A glutamate on a helix of bacterial GDP-mannose pyrophosphatase lies at the center of the site considered here, surrounded by other acidic residues on the same helix and in nearby loops. This enzyme is the target, and the binder is a 124-residue nanobody. All structures and binding effects described here are predictions, and none has been measured.

Target sequence: MLEPWPRLDSKVRASYEVFRVREDRCRSPRTGQVHSFYVIESNPWVNVIPLTPEGRIVCVEQYRHGIEAVTLEIPGGVVDEADETPRQAARREMQEETGYDSAGLVDLGVVAPNPAILNNRCYTFLAPDARPVGGQHLDGTEEIAVTLVDPAEVPALIRSGRISHALVVAAFYLFDLWQRAR

Starting nanobody sequence: QVQLVESGGGLVQAGGSLRLSCAASGFTSGIVSYAWFRRAPGKEREFVAAIIVRSGATFYTDSVKGRFTISRDHAKNTVSLQMNSLRPEDTAVYYCAARARLPGGGKRGSKTYWGQGTRVTVSA

Modelled complex:
């Protein structure tokens, strides 16, 4: 049976606007040796699958600096207010990124984005009956473009790598599980 | 220096109108939304209205729909709250908020900035 490692010491090694890097000194329960582990501290994340009444998924495209590529994703972001729930953050991010709204978000599940180095969770929601609100917004802003996708195309988009963001793939798997359990 | 400065608060009789204004300055990257919140005596802060920059879409809490209008002036970097048909329960300190993307942070690097508040008192 694997055992937790005692954390002997912890200190912040770097702090940036959107995350911190923490060094933990931890003792192996098996060998007694002490090792350094580096943890990225981040606030909770959210993403949301907006589903229109016509059965289309409202996706976004944006340039991701980490892999230096444009990716096809679903709306999402960071829970960055102490009194904002993940559900509230997901609805707000959908509004800000796509101009769509939905009142009845459904919990699809929670995943660990990268449990080896990140201490946060990603909360995934379905937004049924998502509709555009306000003025025209599908012109695409310079930094985020809105694209409607047929759910039937998602498996092929994942297989080909057009959808490559791990948390987006996980969100669509959680969506499939939810649909099967209904 | 990022600043949000509210103005236009004051004392008004029930049924009256008031226009709040919020001047945003010092933002070097894109503001994605503006909002108004309020805190009544003895209560927690509550959402009043928001406007999404990308779409112009507006959202209101139920108790103010049809009476309050949020709007934005692109040229002056201001957001306003027109408050009509005021009621005593609208008495509160009103706070302007702006959410902005941080440079280099993408959609995961946004922050909410708050004003100091402006007091609105509605007499019966």
């Amino acid at each position: 049976m694997l055992e937790p490692w005692p954390r002997l010491d912890s200190k912040v090694r770097a702090s940036y606007e959107v995350f911190r890097v923490r060094e933990d000194r931890c003792r192996s329960p098996r060998t007694g040796q002490v090792h350094s582990f580096y943890v990225i501290e981040s606030n909770p994340w959210v993403n949301v699958i907006p589903l229109t009444p016509e059965g289309r998924i409202v996706c976004v495209e944006q340039y991701r600096h980490g892999i230096e590529a444009v990716t096809l994703e679903i709306p999402g972001g960071v829970v960055d207010e102490a009194d904002e729930t993940p559900r509230q953050a997901a609805r707000r991010e959908m509004q800000e990124e796509t101009g769509y709204d939905s009142a009845g978000l459904v919990d699809l599940g929670v995943v660990a984005p990268n449990p080896a180095i990140l201490n946060n969770r990603c909360y995934t929601f379905l937004a049924p009956d998502a509709r555009p609100v306000g003025g025209q917004h599908l012109d695409g802003t310079e930094e985020i473009a809105v694209t409607l996708v047929d759910p039937a195309e998602v498996p092929a988009l994942i297989r080909s790598g057009r959808i490559s963001h791990a948390l987006v793939v996980a969100a669509f798997y959680l969506f499939d599980l939810w649909q099967r359990a209904r | 220096q990022v600043q949000l400065v509210e103005s236009g608060g004051g004392l008004v009789q029930a049924g009256g109108s008031l226009r709040l204004s919020c001047a945003a300055s010092g933002f070097t990257s894109g503001i994605v939304s503006y909002a108004w919140f309020r805190r009544a005596p003895g209560k927690e802060r509550e959402f009043v209205a928001a406007i999404i920059v990308r779409s112009g879409a507006t959202f209101y809490t139920d108790s103010v729909k049809g009476r309050f209008t949020i709007s934005r002036d692109h040229a002056k970097n201001t957001v306003s709250l027109q408050m009509n048909s005021l009621r005593p329960e609208d008495t509160a300190v009103y706070y302007c908020a702006a959410r902005a993307r941080l440079p280099g942070g993408g959609k995961r690097g946004s922050k909410t900035y708050w004003g100091q508040g402006t007091r609105v008192t509605v007499s019966a």

Residues are numbered sequentially along each chain, not by an antibody scheme. The central glutamate is target E96, and all three of the binder's complementarity-determining regions (CDRs) reach it: S33 in CDR1 makes a hydrogen bond, I52 in CDR2 packs against it, and R99 in CDR3 forms a salt bridge. Each variant is built from, and compared with, the best design so far, called the working design.

## Variant 1: R99L and S110F

The R99L/S110F mutant, altered twice in CDR3, should bind the target far less avidly than the starting design. Binder R99 forms salt bridges with target D80 and E96, while binder S110 only grazes D80. Leucine cannot supply that charge pairing, and phenylalanine adds a large nonpolar ring beside a carboxylate. The variant has no reliable pose, and either mutation could be responsible.

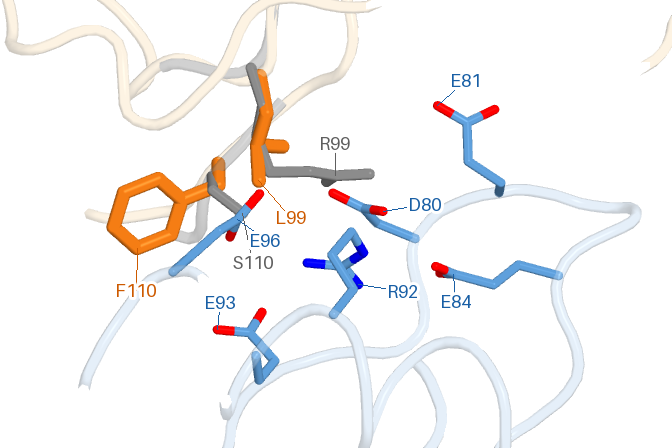
R99L and S110F laid onto the earlier design's pose near target D80, R92 and E96, with old side chains gray, new ones orange and target residues blue. Only one of the repeated predictions is pictured each time, with dashes for its possible hydrogen bonds; the description keeps to bonds found in a majority of the models.

## Variant 2: R99E

The complex with the R99E variant is predicted to be far less tight than that with the working design. Binder R99 lies close to the like charge of target R92, which a glutamate might complement. However, the glutamate would also face target D80 and E96, and no dependable pose emerges. The acidic neighbors probably matter more at this position than the basic one.

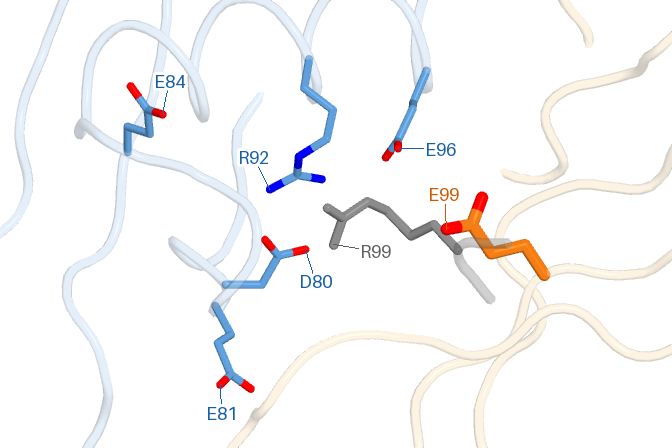
R99E beside target D80, R92 and E96.

## Variant 3: S110L

In the S110L variant, the modelled interaction is greatly weakened. Binder S110 makes only glancing contact with target D80, yet leucine leaves the nanobody without a credible placement. The contacts do not explain so large a loss, though a bulky hydrophobic group may fit poorly beside this acidic loop.

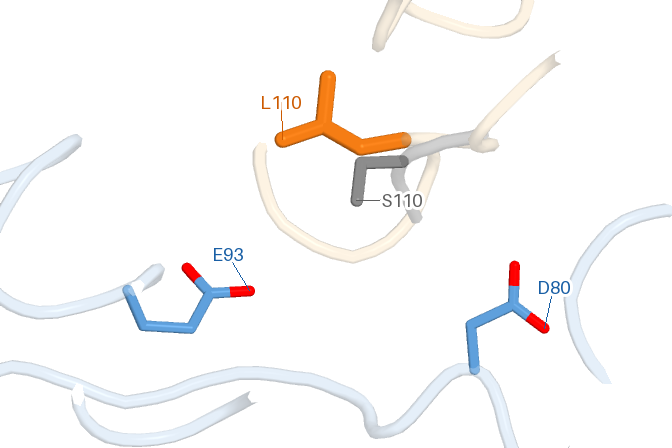
S110L with target D80 and E93.

## Variant 4: R108Y

Calculations indicate that R108Y, in CDR3, favors complex formation. The binder's arginine rests against target W45 and V78, but also brings its positive charge near target R64. Tyrosine keeps the contact with W45 and packs against target R64 and G77. A neutral aromatic ring plausibly preserves the packing while relieving repulsion, and the gain comes even though binder R54 loses its hold on target T141. R108Y enters the working design.

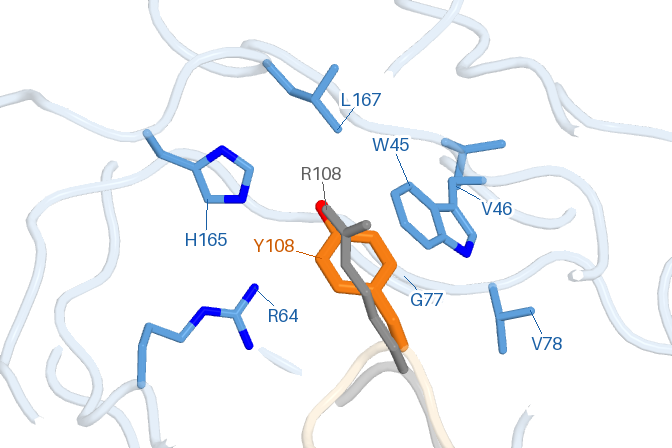
R108Y among target W45, R64, G77 and V78.

## Variant 5: I52K and R101M

The I52K/R101M mutant should bind much less avidly than the working design. Binder I52 lies against Q95 and E96 on the target helix, whereas binder R101, in CDR3, now only brushes target E97 and I144. With no trustworthy pose, the new contacts are unknown. Lysine may be a poor substitute for branched, nonpolar packing even on an acidic surface, but its effect cannot be separated from that of R101M.

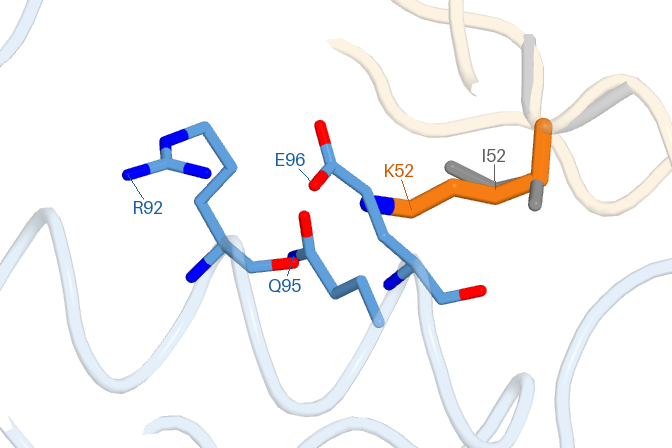
I52K laid onto the earlier design's pose, beside target R92, Q95 and E96.

## Variant 6: G56E and T112D

With G56E in CDR2 and T112D in CDR3, the complex is expected to be far less tight. Binder G56 lightly touches target G135, and binder T112 hydrogen bonds to target D80 while resting on A82. The variant cannot be placed with confidence. Both mutations add negative charge against an acidic site, so repulsion is a reasonable inference, although losing glycine's backbone freedom could also contribute.

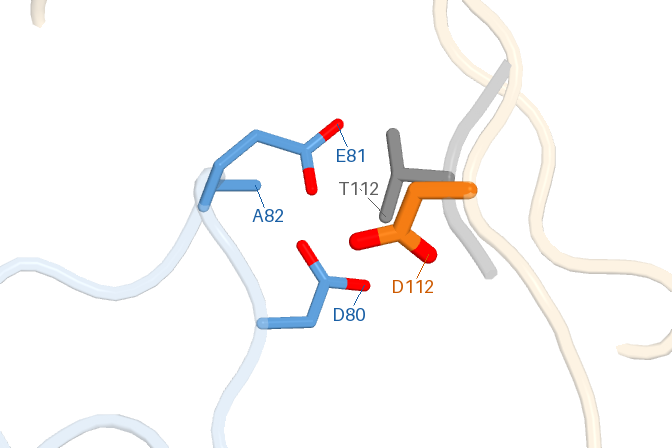
T112D laid onto the earlier design's pose, beside target D80, E81 and A82.

## Variant 7: G109A

In the G109A variant, the predicted interaction is weakened. This CDR3 glycine scarcely reaches target V18, and alanine packs against it. Elsewhere, binder R101 gains a salt bridge with target E93, while binder framework residue W114 loses its hydrogen bond to target E81. The contacts give no clear reason for the net loss; the added methyl group may shift the loop unfavorably.

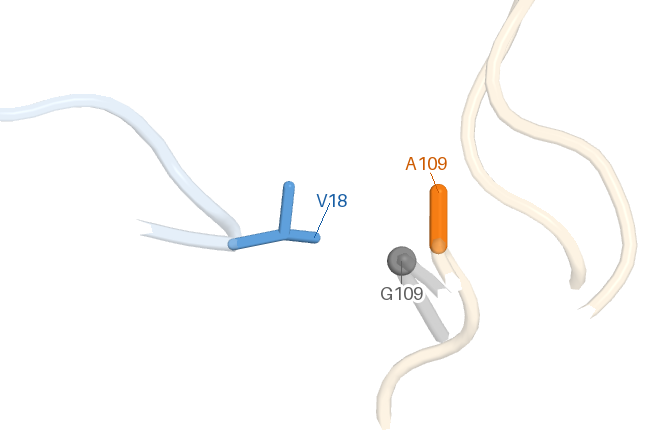
G109A next to target V18.

## Variant 8: R99K and Y108I

Calculations indicate that R99K together with Y108I strongly disfavors complex formation. In the working design, binder R99 pairs with target D80, E93 and E96, and binder Y108 lies against target W45, R64 and G77. Lysine keeps the charge but lacks the broad guanidinium group that can engage several carboxylates, while isoleucine gives up the flat ring. No reliable pose results, and either change could account for that.

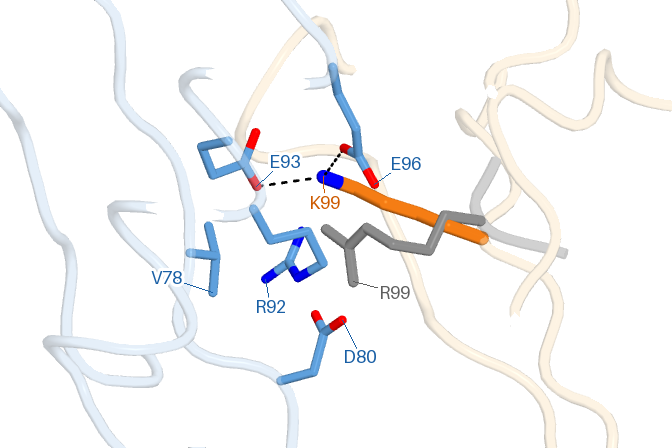
R99K with target D80, R92, E93 and E96.

## Variant 9: T112K

The T112K mutant should bind about as well as the working design does. The binder's threonine hydrogen bonds to target D80, whereas lysine forms salt bridges with target D80 and D83. Binder R45 and W114 also gain contact with D83, but W114 loses its hydrogen bond to target E81 and its packing against A82. Gains and losses appear to cancel, a reminder that new salt bridges need not add stability. The working design keeps T112.

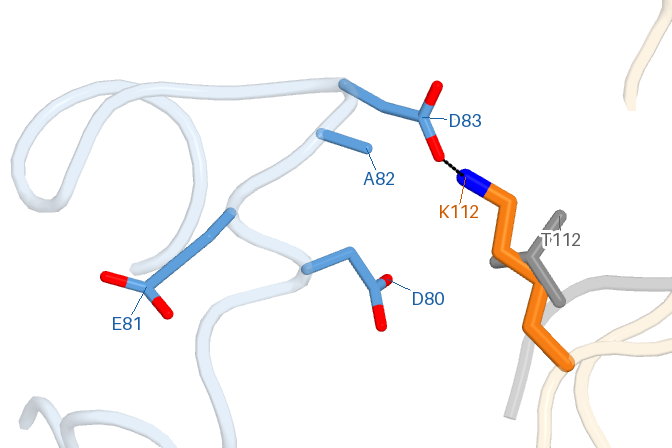
T112K beside target D80, E81, A82 and D83.

## Variant 10: I52H

The complex with the I52H variant is predicted to be much less tight. Binder I52 packs against target Q95 and E96, and histidine yields no convincing pose. Even polar side chains have hydrocarbon stems that an aliphatic residue can cover, and a rigid, polar ring probably does this poorly. That reading also fits the earlier variant containing I52K.

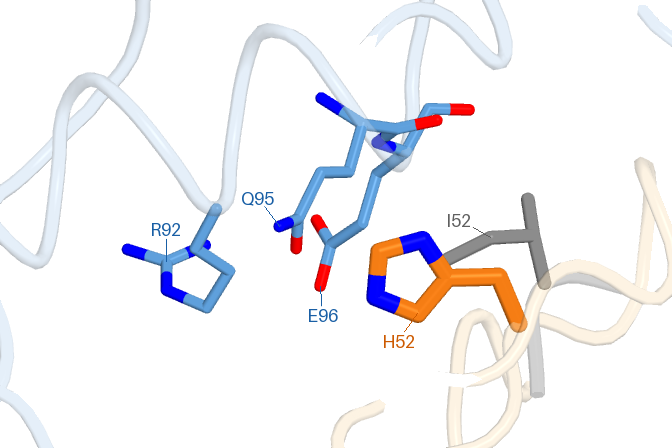
I52H near target R92, Q95 and E96.

## Variant 11: G30S and F59Y

In the G30S/F59Y variant, the computed interaction is strengthened. Binder position 30, in CDR1, has no lasting target contact as either glycine or serine. In CDR2, tyrosine retains the phenylalanine's packing against target Q95 and D101 but gives up V133, and binder R54 gains a backbone hydrogen bond with target L138. The hydroxyl may suit these polar surroundings, or serine may steady CDR1, but neither mutation is tested alone. Both join R108Y in the working design.

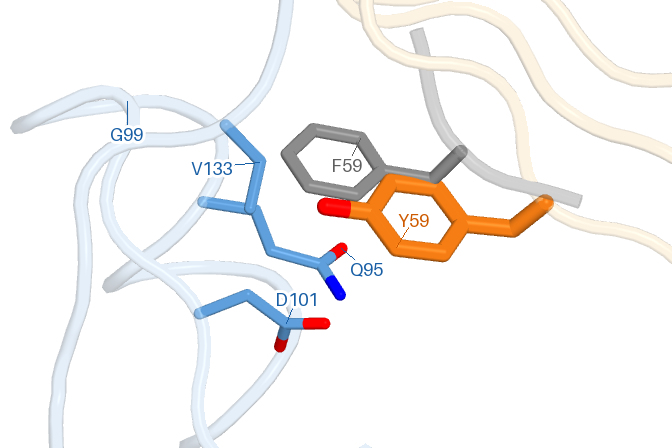
F59Y with target Q95, D101 and V133.

## Variant 12: R54H

Calculations indicate that R54H, in CDR2, strongly disfavors complex formation. Binder R54 hydrogen bonds to the backbone of target E97 and I144 and packs along E97, T98 and H137. Histidine instead bonds to the backbone of target E96 and rests on T141, and neighboring binder S55 loses its backbone bond with target G135. The shorter side chain apparently cannot span the same groups.

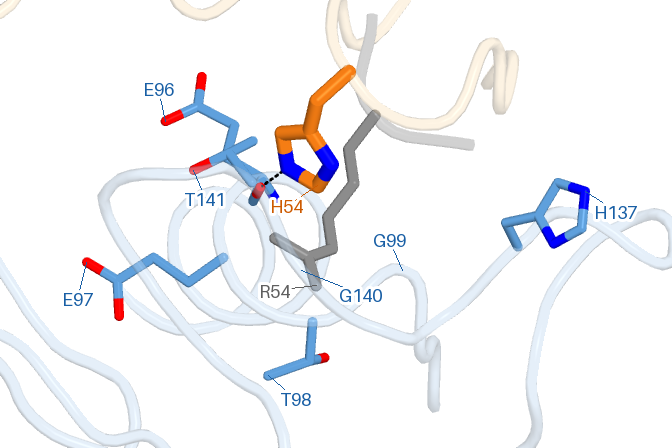
R54H among target E96, E97, T98, H137 and T141.

## Variant 13: S33R and V53F

The S33R/V53F mutant should bind less avidly than the working design. Arginine trades the serine's hydrogen bond to target E96 for a salt bridge with target E81, and comes close to the positive target R92. Binder T112 gains contact with target E81 as binder W114 loses E81 and A82, and binder E44 approaches the like charge of target D83. In CDR2, position 53 only skims target L138 with either side chain. Lost hydrogen bonds and charge repulsion may outweigh the gains, though V53F could share responsibility.

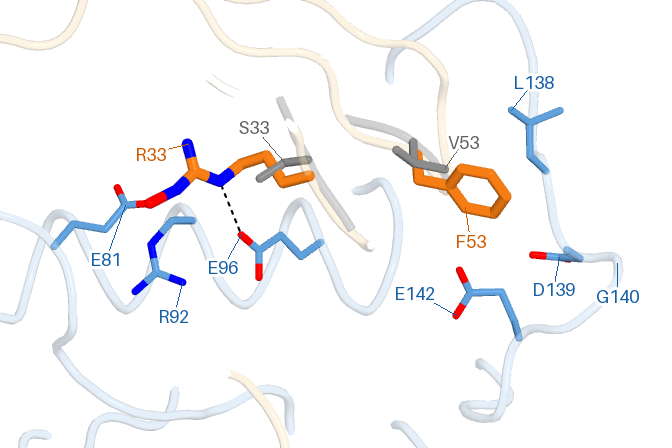
S33R and V53F with target E81, R92, E96, L138 and D139.

## Variant 14: R54K

The complex with the R54K variant is expected to be less tight. Lysine loses the arginine's bonds to the target backbone and merely brushes target L138 and E142, while binder V32 loses its packing against target E96. Since the charge is unchanged, arginine's shape and arrangement of hydrogen bond donors seem to matter here.

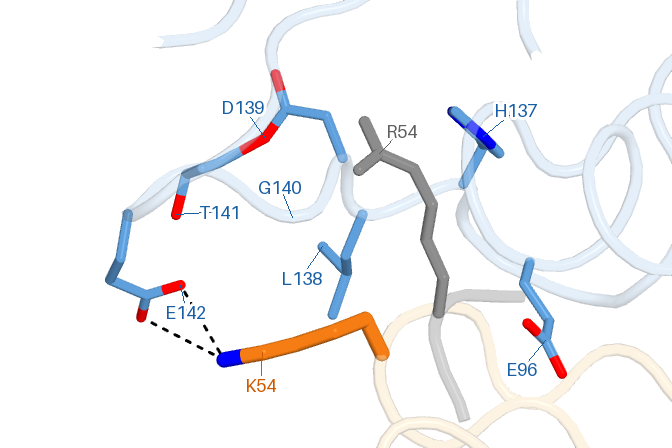
R54K near target E96, H137, L138 and E142.

## Variant 15: S55Q

In the S55Q variant, the predicted interaction is greatly weakened. Binder S55 ties CDR2 to target G135 through a hydrogen bond between the backbones. Glutamine loses this bond and lies against target G99, while binder R54 lets go of the backbone of target E97. A small side chain probably allows the close approach that these bonds require.

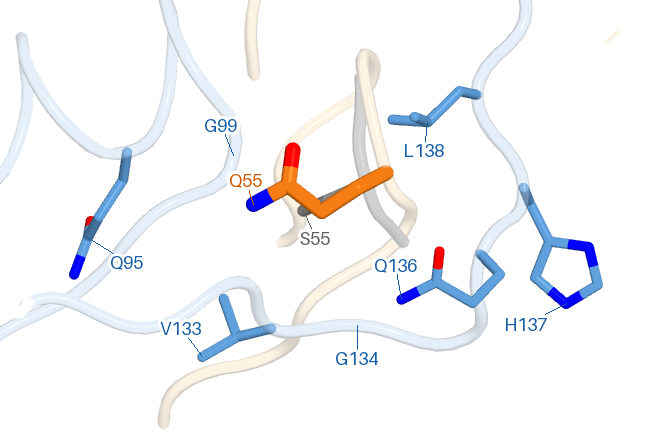
S55Q with target G99, G134, Q136 and H137.

## Variant 16: R54G

Calculations indicate that R54G strongly disfavors complex formation. Removing the binder's side chain leaves only a faint contact with target H137 in place of the bonds to target E97, L138 and I144. Binder Y59 picks up packing against target V133, evidently too little to compensate. Together with the histidine and lysine variants, this points to R54 as an anchor.

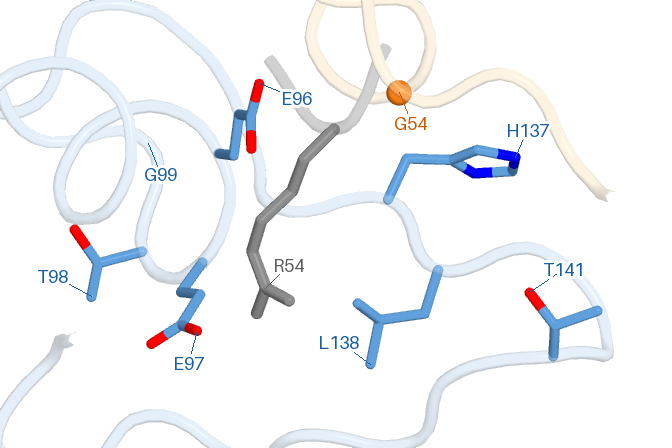
R54G among target E97, T98, H137 and L138.

## Variant 17: S33P and R101Y

The S33P/R101Y mutant should bind far less avidly than the working design. Binder S33 hydrogen bonds to target E96, and binder R101 at this stage packs against target I144. Proline cannot donate that bond and constrains the backbone, while tyrosine removes a positive charge near an acidic loop. The variant has no dependable pose, and the two effects remain unresolved.

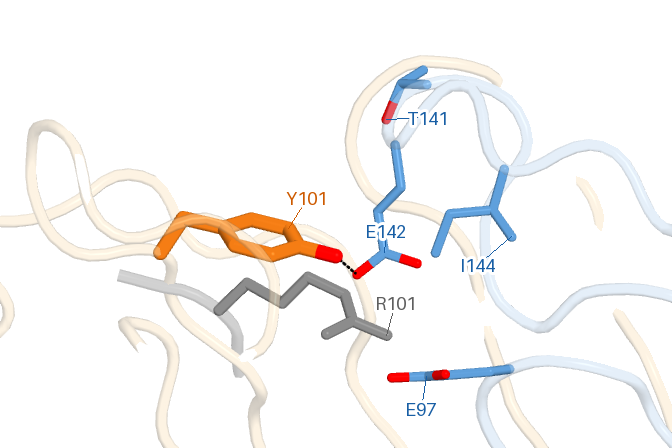
R101Y near target E97, E142 and I144.

## Variant 18: P103G

The complex with the P103G variant is predicted to be tighter than that with the working design. Neither proline nor glycine at this CDR3 position makes a persistent target contact, and binder R54 loses its backbone bond with target L138. The contacts therefore do not explain the gain. One possibility is that glycine frees CDR3 to settle more comfortably. P103G is carried forward.

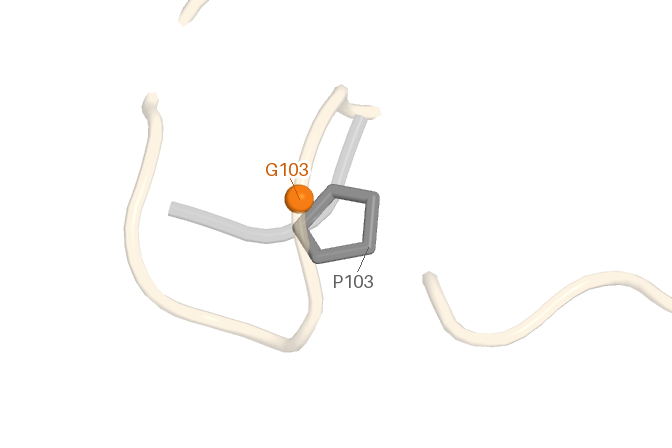
P103G, with no target residue close enough to be drawn.

## The resulting design

The best design overall carries G30S, F59Y, P103G and R108Y. It is predicted to bind far better than the starting nanobody, and its interface is modelled with confidence.

Final sequence: QVQLVESGGGLVQAGGSLRLSCAASGFTSSIVSYAWFRRAPGKEREFVAAIIVRSGATYYTDSVKGRFTISRDHAKNTVSLQMNSLRPEDTAVYYCAARARLGGGGKYGSKTYWGQGTRVTVSA

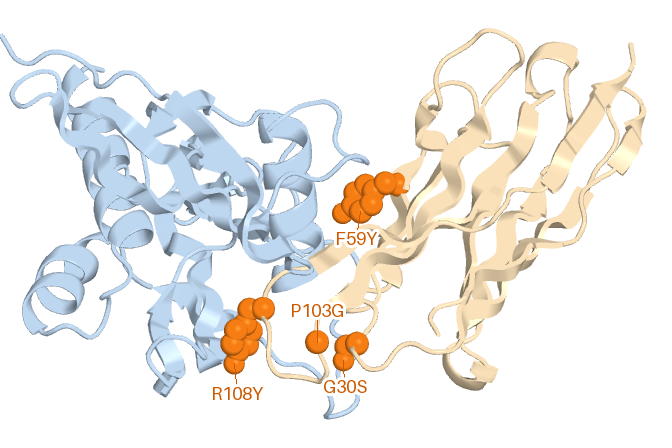
The whole final complex, with the target pale blue, the binder pale orange and the side chains that differ from the start as orange spheres.

The predictions favor a binder that surrounds target E96 with a small hydrogen bond donor at position 33, aliphatic side chains at 32 and 52, and an arginine at 99 that also reaches target D80 and E93. They favor another arginine at 54 to grip the backbone of target E97 and I144, with a small residue at 55 to approach target G135. Around this core, binder T112 and W114 hold the target loop from D80 to A82, with lysine tolerated at 112. Binder R101 pairs with target E143, and binder L102 covers target E17 and V18.

The predicted gains come from outside the core: tyrosine at binder position 59 together with serine at 30, glycine at 103, and tyrosine in place of an arginine near target R64, although Y108 is not among the final design's steady contacts. The predictions argue against replacing binder R54 or R99, putting a polar residue at 52, or enlarging the small residues at 55, 109 and 110. They also discourage adding negative charge where the binder faces the target's acidic patch.